# Reading an antibody interface on a flagellar repressor

The target is the repressor of flagellae from Vibrio scophthalmi, or possibly one domain of it. The binder is an antibody Fv, one heavy and one light variable domain. Structures and binding effects alike come from a predictive model; none has been measured at the bench. Residues are numbered straight along each chain as shown.

Target sequence: MNLGENIKLKRELLGISRAELIDRSGVSTAQMSRIERGEQKNPNLETLVAIATALNTSIDEIVFGEESASSSYLGKVIESLPDGKKAFIKELVKLTVMSSSSEELDRNLKQ

Starting design: VH: QVQLVQSGSEVKKPGASVTVSCKASGYTFTDASMHWVRQAPGQGLEWIGWIAAKNGNTNYGQKFEDRVSMTRETSISTAYMELRSLRSDDTAVYYCLTRLWDDNDLREYWGQGTLVTVSS VL: DIQMTQSPSTLSASVGDRVTITCRASQTIKNHLAWYQQKPGKAPNILIYKASTLQNGVPARFSGGGSGTEFTLTISGLQPDDFATYYCQQNESLPYTFGQGTKVEIK

Computed backbone of the complex, before any changes:
Amino acid sequence: MNLGENIKLKRELLGISRAELIDRSGVSTAQMSRIERGEQKNPNLETLVAIATALNTSIDEIVFGEESASSSYLGKVIESLPDGKKAFIKELVKLTVMSSSSEELDRNLKQ
Amino acid sequence: QVQLVQSGSEVKKPGASVTVSCKASGYTFTDASMHWVRQAPGQGLEWIGWIAAKNGNTNYGQKFEDRVSMTRETSISTAYMELRSLRSDDTAVYYCLTRLWDDNDLREYWGQGTLVTVSS
Amino acid sequence: DIQMTQSPSTLSASVGDRVTITCRASQTIKNHLAWYQQKPGKAPNILIYKASTLQNGVPARFSGGGSGTEFTLTISGLQPDDFATYYCQQNESLPYTFGQGTKVEIK
């Protein structure tokens, strides 16, 4: 788990400076510095919530990293849906994958 | 409508203290920080510090750290800035301001300013 | 503290002119720069943030550019309402700091 690195990567991806994250979260400058440098690995839940809220993201994303958290969260949301909506989402994913493969094939045929 | 209304102008003697208030309306006061900025007559802008309305955490510019205190009263959506041990070069217009983010869109609101005059 | 230096300090121009104001940071601030306009007796108003993003309601004749340590504010087709003092401000790190200002005056 690399909490400080994930926070820094997420805010940089969003174009948010450390000063702006401090401002939005209300977390002190000293504490944010310790968290981002890895010197405080276990901030309390209220601090994590404040940071995630300021970054418009989940605690999962800042704790586990963007790709890992996104996959886990999305899977859980899909599993909580009614069966009809699960089926719809599965079909949407299939169509998107097929469209992407078709677009790649089209590019190759133009050569 | 977001509005920040500051207390009226003040005249103080050197060595005194001043407190400027900033009453917020039109947004959830605890969702944002309140910043304080000053401008001496004919001069540029100088950031003093901020207070997080939610928890009371503060960040002061090093120049002001020994002399400034920022507080807030969440029940009346009001922020306060006290500047102690006033000197003549503290004569300035003092502004409060807040920044509200709606996703990626910034909205920034300033108070009308409070003139503080420090004279013998 | 990150020092912000503006140039010129004063600039004389006519309605319709294209004017450019420069802001330099003492160290990289990436794109974490804002531009403000201030008229006499009024609070500053933000024009641009993140170096080039126009605040809602700001006319399209204002544009921002640059990154790292060098930034510009450009006004294309200066209007009477644009005669004011302009400040840059970095928000990469605390304390936030402002440039010393550029007064745009009628020629």

The site combines helix surface, including E12, L14, A19, E20, I22, D23, R24 and T29, with loop residues around G15 to S17 and G26 to S28. It is rich in acids, with R24 as a basic exception. In the starting model, the heavy chain gathers around D23 and G26, while the light chain covers G15 to A19. Each trial below edits the current lead, which at first is the starting design.

## The light-chain edge and the D23 contacts

Trial 1 combines heavy H35N with light K30R and Y96F. Heavy H35, in CDR-H1, hydrogen-bonds to D23. Light K30, in CDR-L1, comes only lightly near E12, and light Y96, in CDR-L3, rests against A19. Together the edits are predicted to destabilize the complex strongly, so the current lead stays. The model gives no dependable placement, leaving the new contacts unreadable. One possible reason is that N35, smaller than histidine, serves D23 less well.

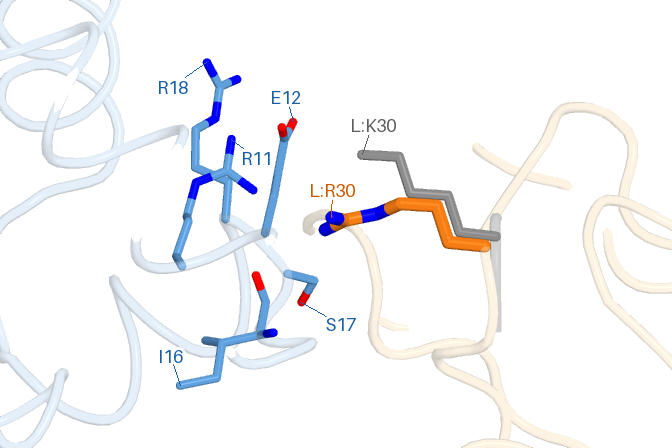
Light K30R laid onto the earlier design's pose, with the old side chain in gray, the new one in orange and target residues R11, E12, I16, S17 and R18 in blue. Here and below, any dashes link polar atoms that lie close in one sampled model; some don't hold up in repeat predictions, and the text doesn't count them.

Trial 2 returns to the same lead with heavy N55T, light S93T and light Y96H. Heavy N55, in CDR-H2, hydrogen-bonds to the backbone of G26. Light S93 grazes A19, the residue that Y96 covers more fully. The model predicts that this set destabilizes the complex, and the lead is kept. Again the pose is too uncertain to interpret. T55 lacks the amide of asparagine, which may weaken the hold on G26.

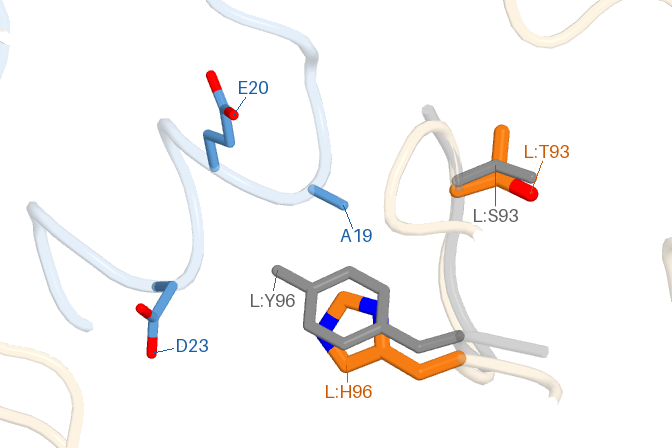
Light Y96H and S93T near target residues A19, E20 and D23.

Trial 3 tests heavy W101Y, light E92D and light L94Y. Heavy W101, in CDR-H3, lies against E20 and R24. Light E92 skims S17, R18 and A19, and light L94 sits against A19. The combination is predicted to destabilize the complex, and none of it is carried forward. No reliable contacts can be read for the new residues. Tyrosine is bulkier and more polar than leucine, so Y94 may suit the small, nonpolar A19 less well.

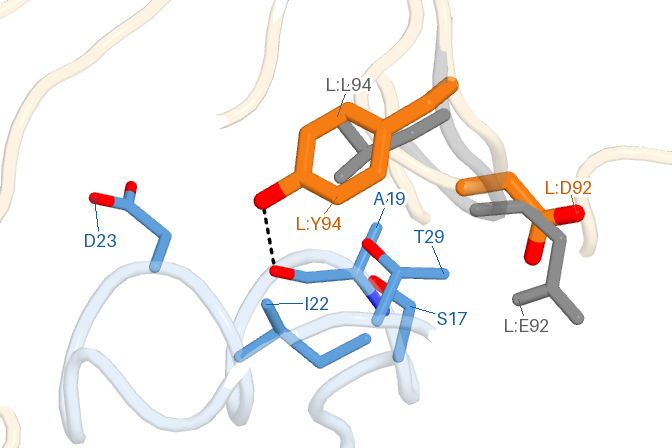
Light L94Y and E92D near target residues S17, A19, I22, D23 and T29.

## The center around D23 and E20

Trial 4 brings together heavy S33Y, light E92N and light Y96T. Heavy S33, in CDR-H1, is small but busy: it hydrogen-bonds to both the backbone and the side chain of D23. Light E92 has only its light contacts, and Y96 covers A19. A strong destabilization of the complex is predicted, and the lead does not change. The model cannot place this variant with confidence. The likely difficulty at position 33 is size, since tyrosine is far larger than serine.

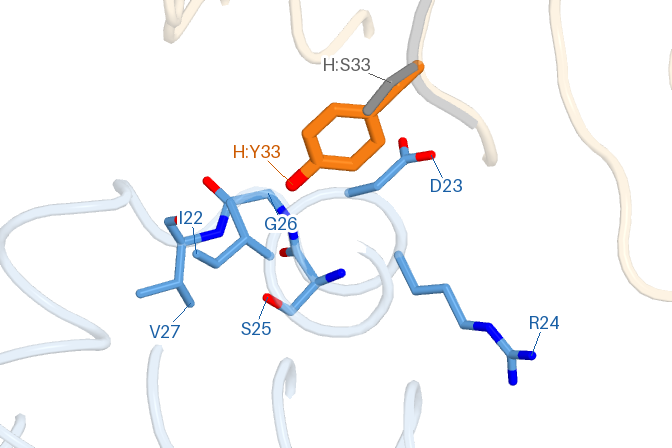
Heavy S33Y laid onto the earlier design's pose, near target residues I22, D23, R24, S25, G26 and V27.

Trial 5 pairs heavy W101D with light H32N and S93R. W101 offers a broad aromatic surface to E20 and R24. Light H32, in CDR-L1, lies against G15, I16 and S17, while S93 merely brushes A19. This trio, too, is predicted to destabilize the complex by a large margin, and the lead stands. Its contacts remain unresolved. D101 gives up the aromatic ring and brings a negative charge toward E20, a plausible source of repulsion.

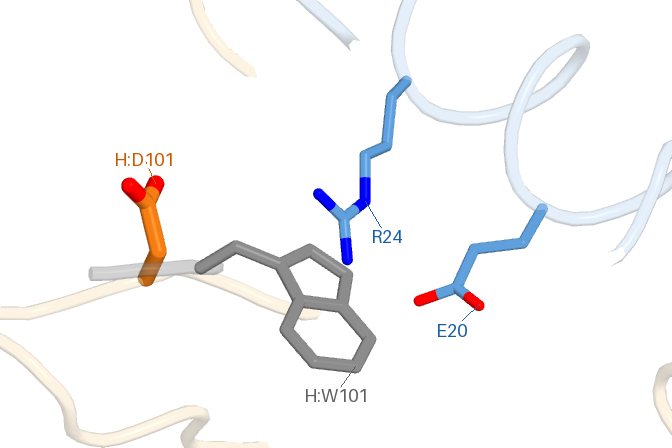
Heavy W101D laid onto the earlier design's pose, near target residues E20 and R24.

## The heavy-chain loops and the G26 turn

Trial 6 moves to three heavy-chain acids: D31K in CDR-H1, with D102S and D105L in CDR-H3. None of the three has a steady contact with the target. The set is predicted to stabilize the complex, and all three edits pass into the new current lead. K31, S102 and L105 still make no steady contact, but their neighbor N104 gains hydrogen bonds to the backbone of L14 and to R24. Contacts alone do not fully explain the gain; less negative charge facing an acidic site may contribute.

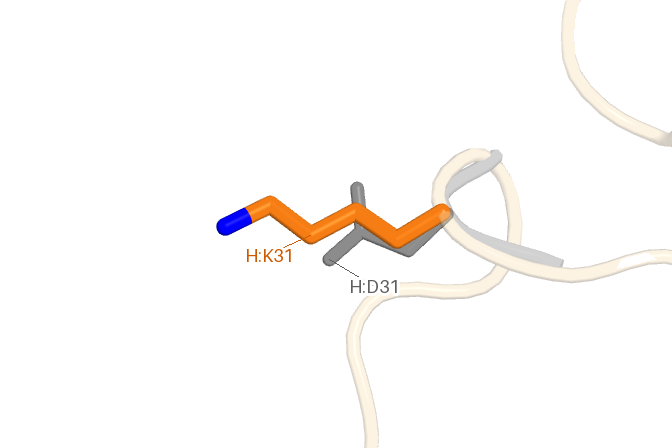
Heavy D31K, with no target residue close enough to be drawn.

Trial 7 applies heavy S33T, heavy N104S and light E92Y to this lead. S33 holds D23 through its two hydrogen bonds, N104 has its new bonds to L14 and R24, and E92 remains a light contact. The model predicts that the edits strongly destabilize the complex, so they are dropped. T33 keeps the bond to the D23 side chain but loses the one to its backbone. S104 has no steady contact, and Y92 still only skims S17 and A19. Light Y96 gains a hydrogen bond to the backbone of A19, while H32 stops resting on G15 and L94 leaves A19. The shorter S104 probably cannot reach what N104 reached.

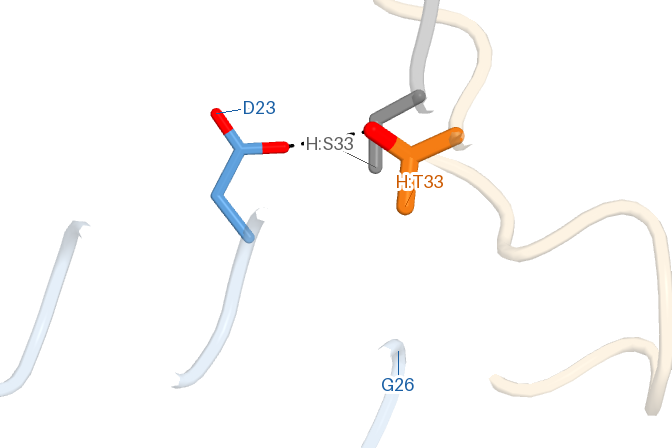
Heavy S33T near target residues D23 and G26.

Trial 8 introduces heavy S33R, heavy R99K and light S93T. S33 again starts with both D23 bonds. Heavy R99, in CDR-H3, sits lightly near E20 and D23 in this lead, and S93 lightly near A19. Predicted stability falls sharply: the edits destabilize the complex, and the lead holds. The resulting pose is not trustworthy enough to describe. R33 carries a charge that should suit D23, so its bulk is the likelier problem at that position.

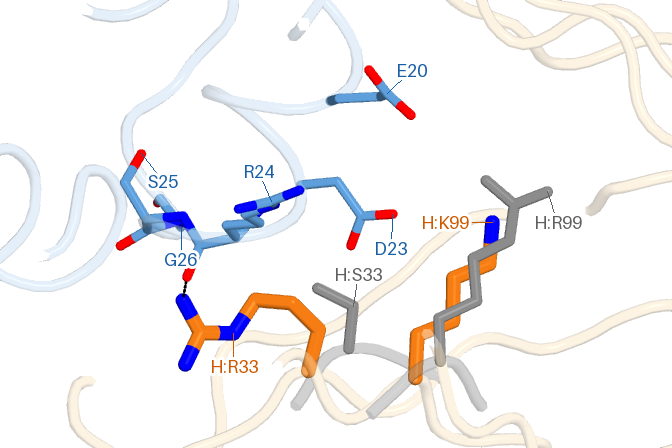
Heavy S33R and R99K near target residues E20, D23, R24, S25 and G26.

Trial 9 repeats heavy S33R, now beside heavy N57I and D103E. N57, in CDR-H2, hydrogen-bonds to the backbone of G26; D103, in CDR-H3, has a slight contact with N56. The outcome is again a large predicted destabilization of the complex, with nothing carried forward. The model commits to no clear arrangement. Isoleucine's side chain cannot form hydrogen bonds, so I57 probably gives up the link to G26.

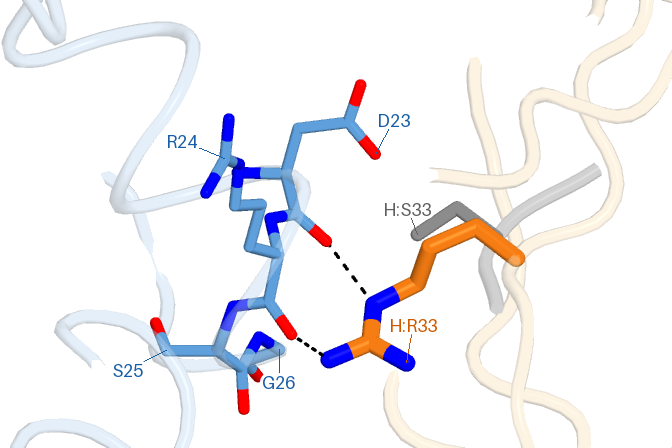
Heavy S33R near target residues D23, R24, S25 and G26.

## CDR-H3, CDR-L3 and the E20 side

Trial 10 joins heavy W101F and N104S with light L94M. In the current lead, W101 hydrogen-bonds to E20 as well as lying against E20 and R24. N104 bonds to R24 and the L14 backbone, and L94 covers A19. The complex is predicted to be destabilized, and the lead is retained. F101 now meets only R24, and S104 just grazes N56, though M94 spreads over A19, I22 and D23. Light H32 and Y96 gain hydrogen bonds to the backbones of G15 and A19, and light K50 settles against G15, away from the like charge of R24. Against this, heavy S33 and H35 lose their bonds to the D23 side chain. Phenylalanine also has no polar group with which to replace tryptophan's bond to E20.

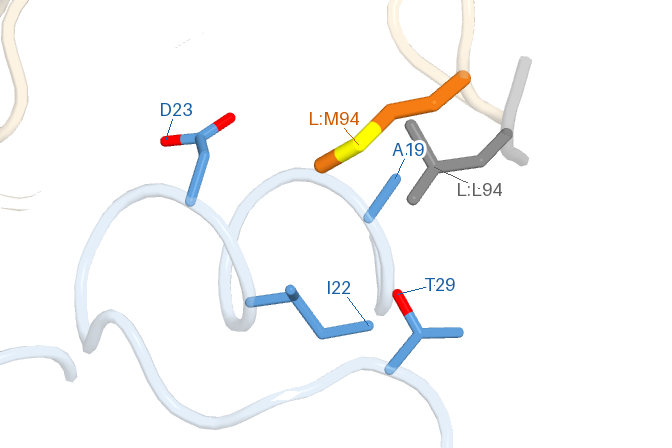
Light L94M near target residues A19, I22, D23 and T29.

Trial 11 edits heavy S33N, heavy N59S and light N91Y. S33 has its paired D23 bonds, and N59, in CDR-H2, hydrogen-bonds to T29. Light N91, in CDR-L3, uses its backbone to bond with S17 and also hydrogen-bonds to E20. Relative to the lead, which remains in place, the set is predicted to destabilize the complex strongly. N33 keeps both bonds and adds packing against D23, yet S59 only brushes T29. Y91 keeps the S17 bond but exchanges its E20 bond for packing. H32 gains a bond to the G15 backbone, whereas heavy W50 moves off D23 and N55 loses G26. The shorter S59 likely reaches T29 less well.

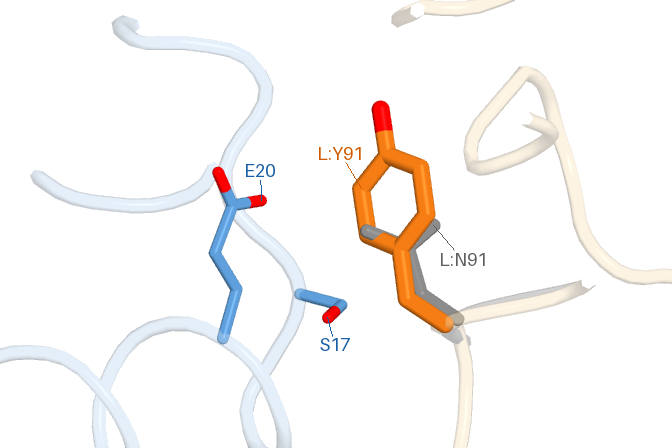
Light N91Y near target residues S17 and E20.

Trial 12 stays on the light chain with N31T, N91S and E92D. N31 has no steady contact, N91 holds S17 and E20, and E92 is a marginal neighbor of S17, R18 and A19. These edits are predicted to stabilize the complex; they join the three from trial 6 in the new current lead. S91 keeps the bonds to S17 and E20 and also rests against E20. T31 remains without steady contact, and D92 touches S17 and A19 lightly. H32 gains a hydrogen bond to the G15 backbone, though heavy W101 no longer packs against E20. A small polar residue at 91 may fit closely beside E20, but the edits are not separated.

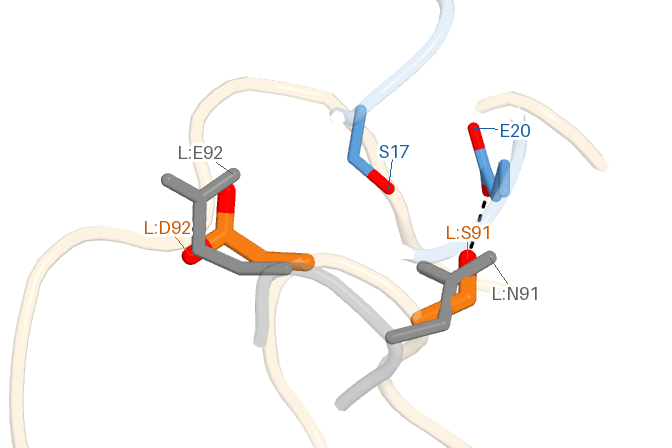
Light N91S and E92D near target residues S17 and E20.

## The G15 loop and the outer contacts

Trial 13 sets heavy H35R beside light H32Y and Y96F. H35 bonds to D23, light H32 bonds to the G15 backbone and covers G15 to S17, and Y96 lies on A19. The prediction is a strongly destabilized complex, and the lead survives unchanged. R35 forms a salt bridge with E20 instead. Y32 hydrogen-bonds to R11 and still covers the G15 loop, while F96 only grazes E20. The whole pose shifts: W101 meets I16 and K50 meets G15, but S33 loses the D23 side chain, N59 loses T29, and light K30 loses a salt bridge with E12. The attraction of R35 to E20 may favor this different placement.

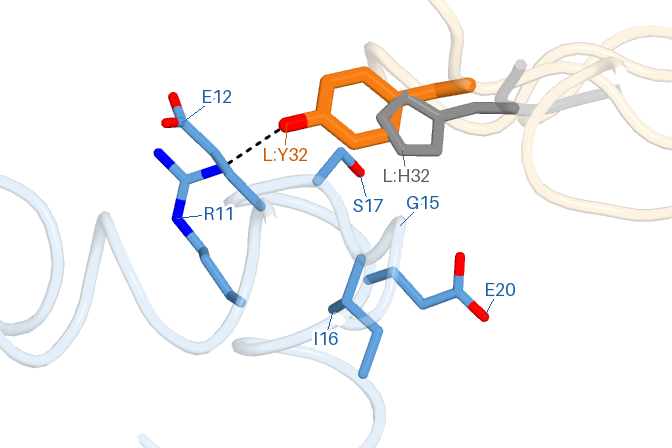
Light H32Y near target residues R11, E12, G15, I16, S17 and E20.

Trial 14 tries heavy K54F with light S93N and Y96F. K54, in CDR-H2, lies at the fringe near E46; S93 and Y96 both face A19, the former only lightly. The edits are predicted to destabilize the complex and are set aside. F54 packs against S25 and G26, heavy A52 gains contact with G26, and N93 and F96 keep their predecessors' contacts with A19. The K30 salt bridge with E12 disappears. Losing a positive charge near E46 may also cost something.

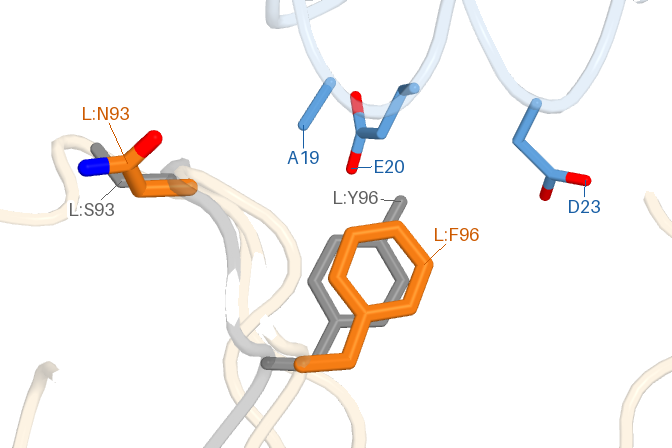
Light Y96F and S93N near target residues A19, E20 and D23.

Trial 15 takes heavy A32Y, light H32K and light L94M. Heavy A32, in CDR-H1, has no steady contact; light H32 holds the G15 loop, and L94 covers A19. A large predicted loss follows, with the complex destabilized and the lead untouched. Heavy Y32 bonds to N108. Light K32 keeps the G15 backbone bond and packs on I16 and S17, but not G15, while M94 meets A19 and I22. The pose shifts, bringing K31 to E104 in a salt bridge, W101 to A54, and the D103 backbone to R24. S33 loses the D23 backbone and K30 loses E12. The larger heavy Y32 may help favor the displaced pose.

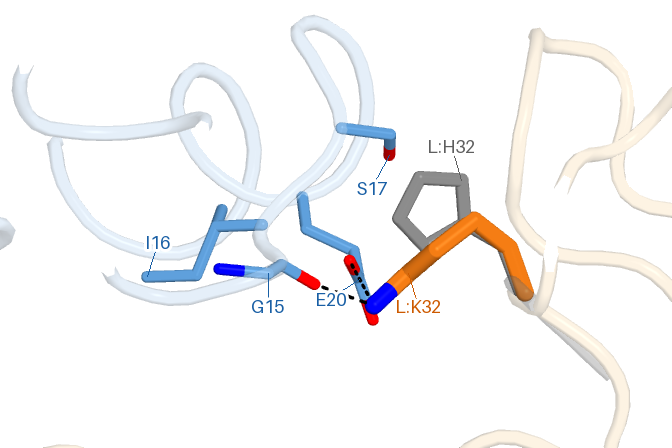
Light H32K, with the old binder laid onto the new pose, near target residues G15, I16, S17 and E20.

Trial 16 changes three heavy residues: N57D, D103Q and N104H. N57 bonds to the G26 backbone, D103 has its slight contact with N56, and N104 now lies only lightly near L14 and R24. The edits are predicted to destabilize the complex strongly, and the lead is kept. D57 packs against S28 rather than bonding to G26. Q103 changes little, H104 packs on L14, and light K50 loses a hydrogen bond to the L14 backbone. Aspartate's negative charge may suit this turn less well than asparagine's neutral amide.

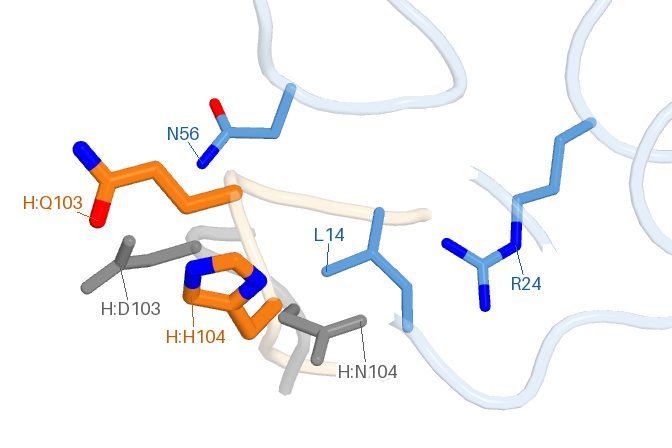
Heavy N104H and D103Q near target residues L14, R24 and N56.

## What this target wants from a binder

The overall best design is the lead from trial 12, carrying heavy D31K, D102S and D105L with light N31T, N91S and E92D. It is predicted to stabilize the complex far more than the start does, though confidence in its interface is only moderate.

Final design: VH: QVQLVQSGSEVKKPGASVTVSCKASGYTFTKASMHWVRQAPGQGLEWIGWIAAKNGNTNYGQKFEDRVSMTRETSISTAYMELRSLRSDDTAVYYCLTRLWSDNLLREYWGQGTLVTVSS VL: DIQMTQSPSTLSASVGDRVTITCRASQTIKTHLAWYQQKPGKAPNILIYKASTLQNGVPARFSGGGSGTEFTLTISGLQPDDFATYYCQQSDSLPYTFGQGTKVEIK

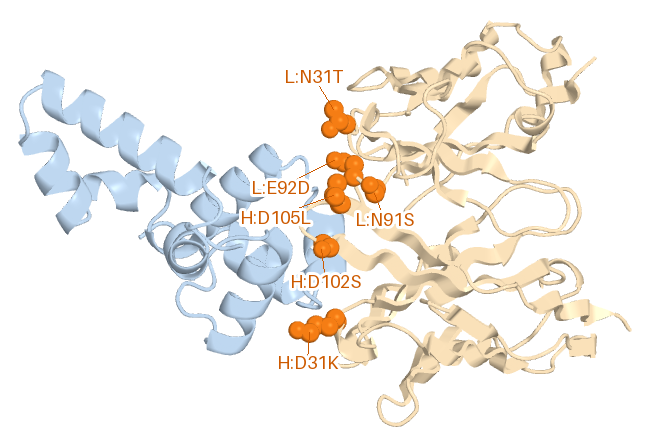
The whole final complex, with the target in pale blue, the binder in pale orange and the side chains that differ from the start as orange spheres.

On the heavy chain, the predictions favor a small serine at 33 and histidine at 35, both bonding to D23, with R99 adding a salt bridge. Every set that replaces one of these is predicted to be worse, even when N33 keeps its bonds, so contacts alone do not settle the matter. Asparagines at 55, 57 and 59 suit G26 and T29, and a broad aromatic tryptophan is favored at 101 beside R24.

On the light chain, H32 covers the G15 loop, K30 pairs with E12, and K50 bonds to the L14 backbone. Small polar S91 serves S17 and E20, while L94 and Y96 cover A19. F96 can keep that last contact, so the tyrosine hydroxyl is not shown to be essential.

The predictions favor avoiding bulk at heavy 33, losing the aromatic ring at heavy 101, and replacing the asparagines that hold G26. They also favor fewer acids in the heavy-chain loops facing this acidic site. Because every trial combines three edits, these are preferences of whole sets, not proven effects of single residues.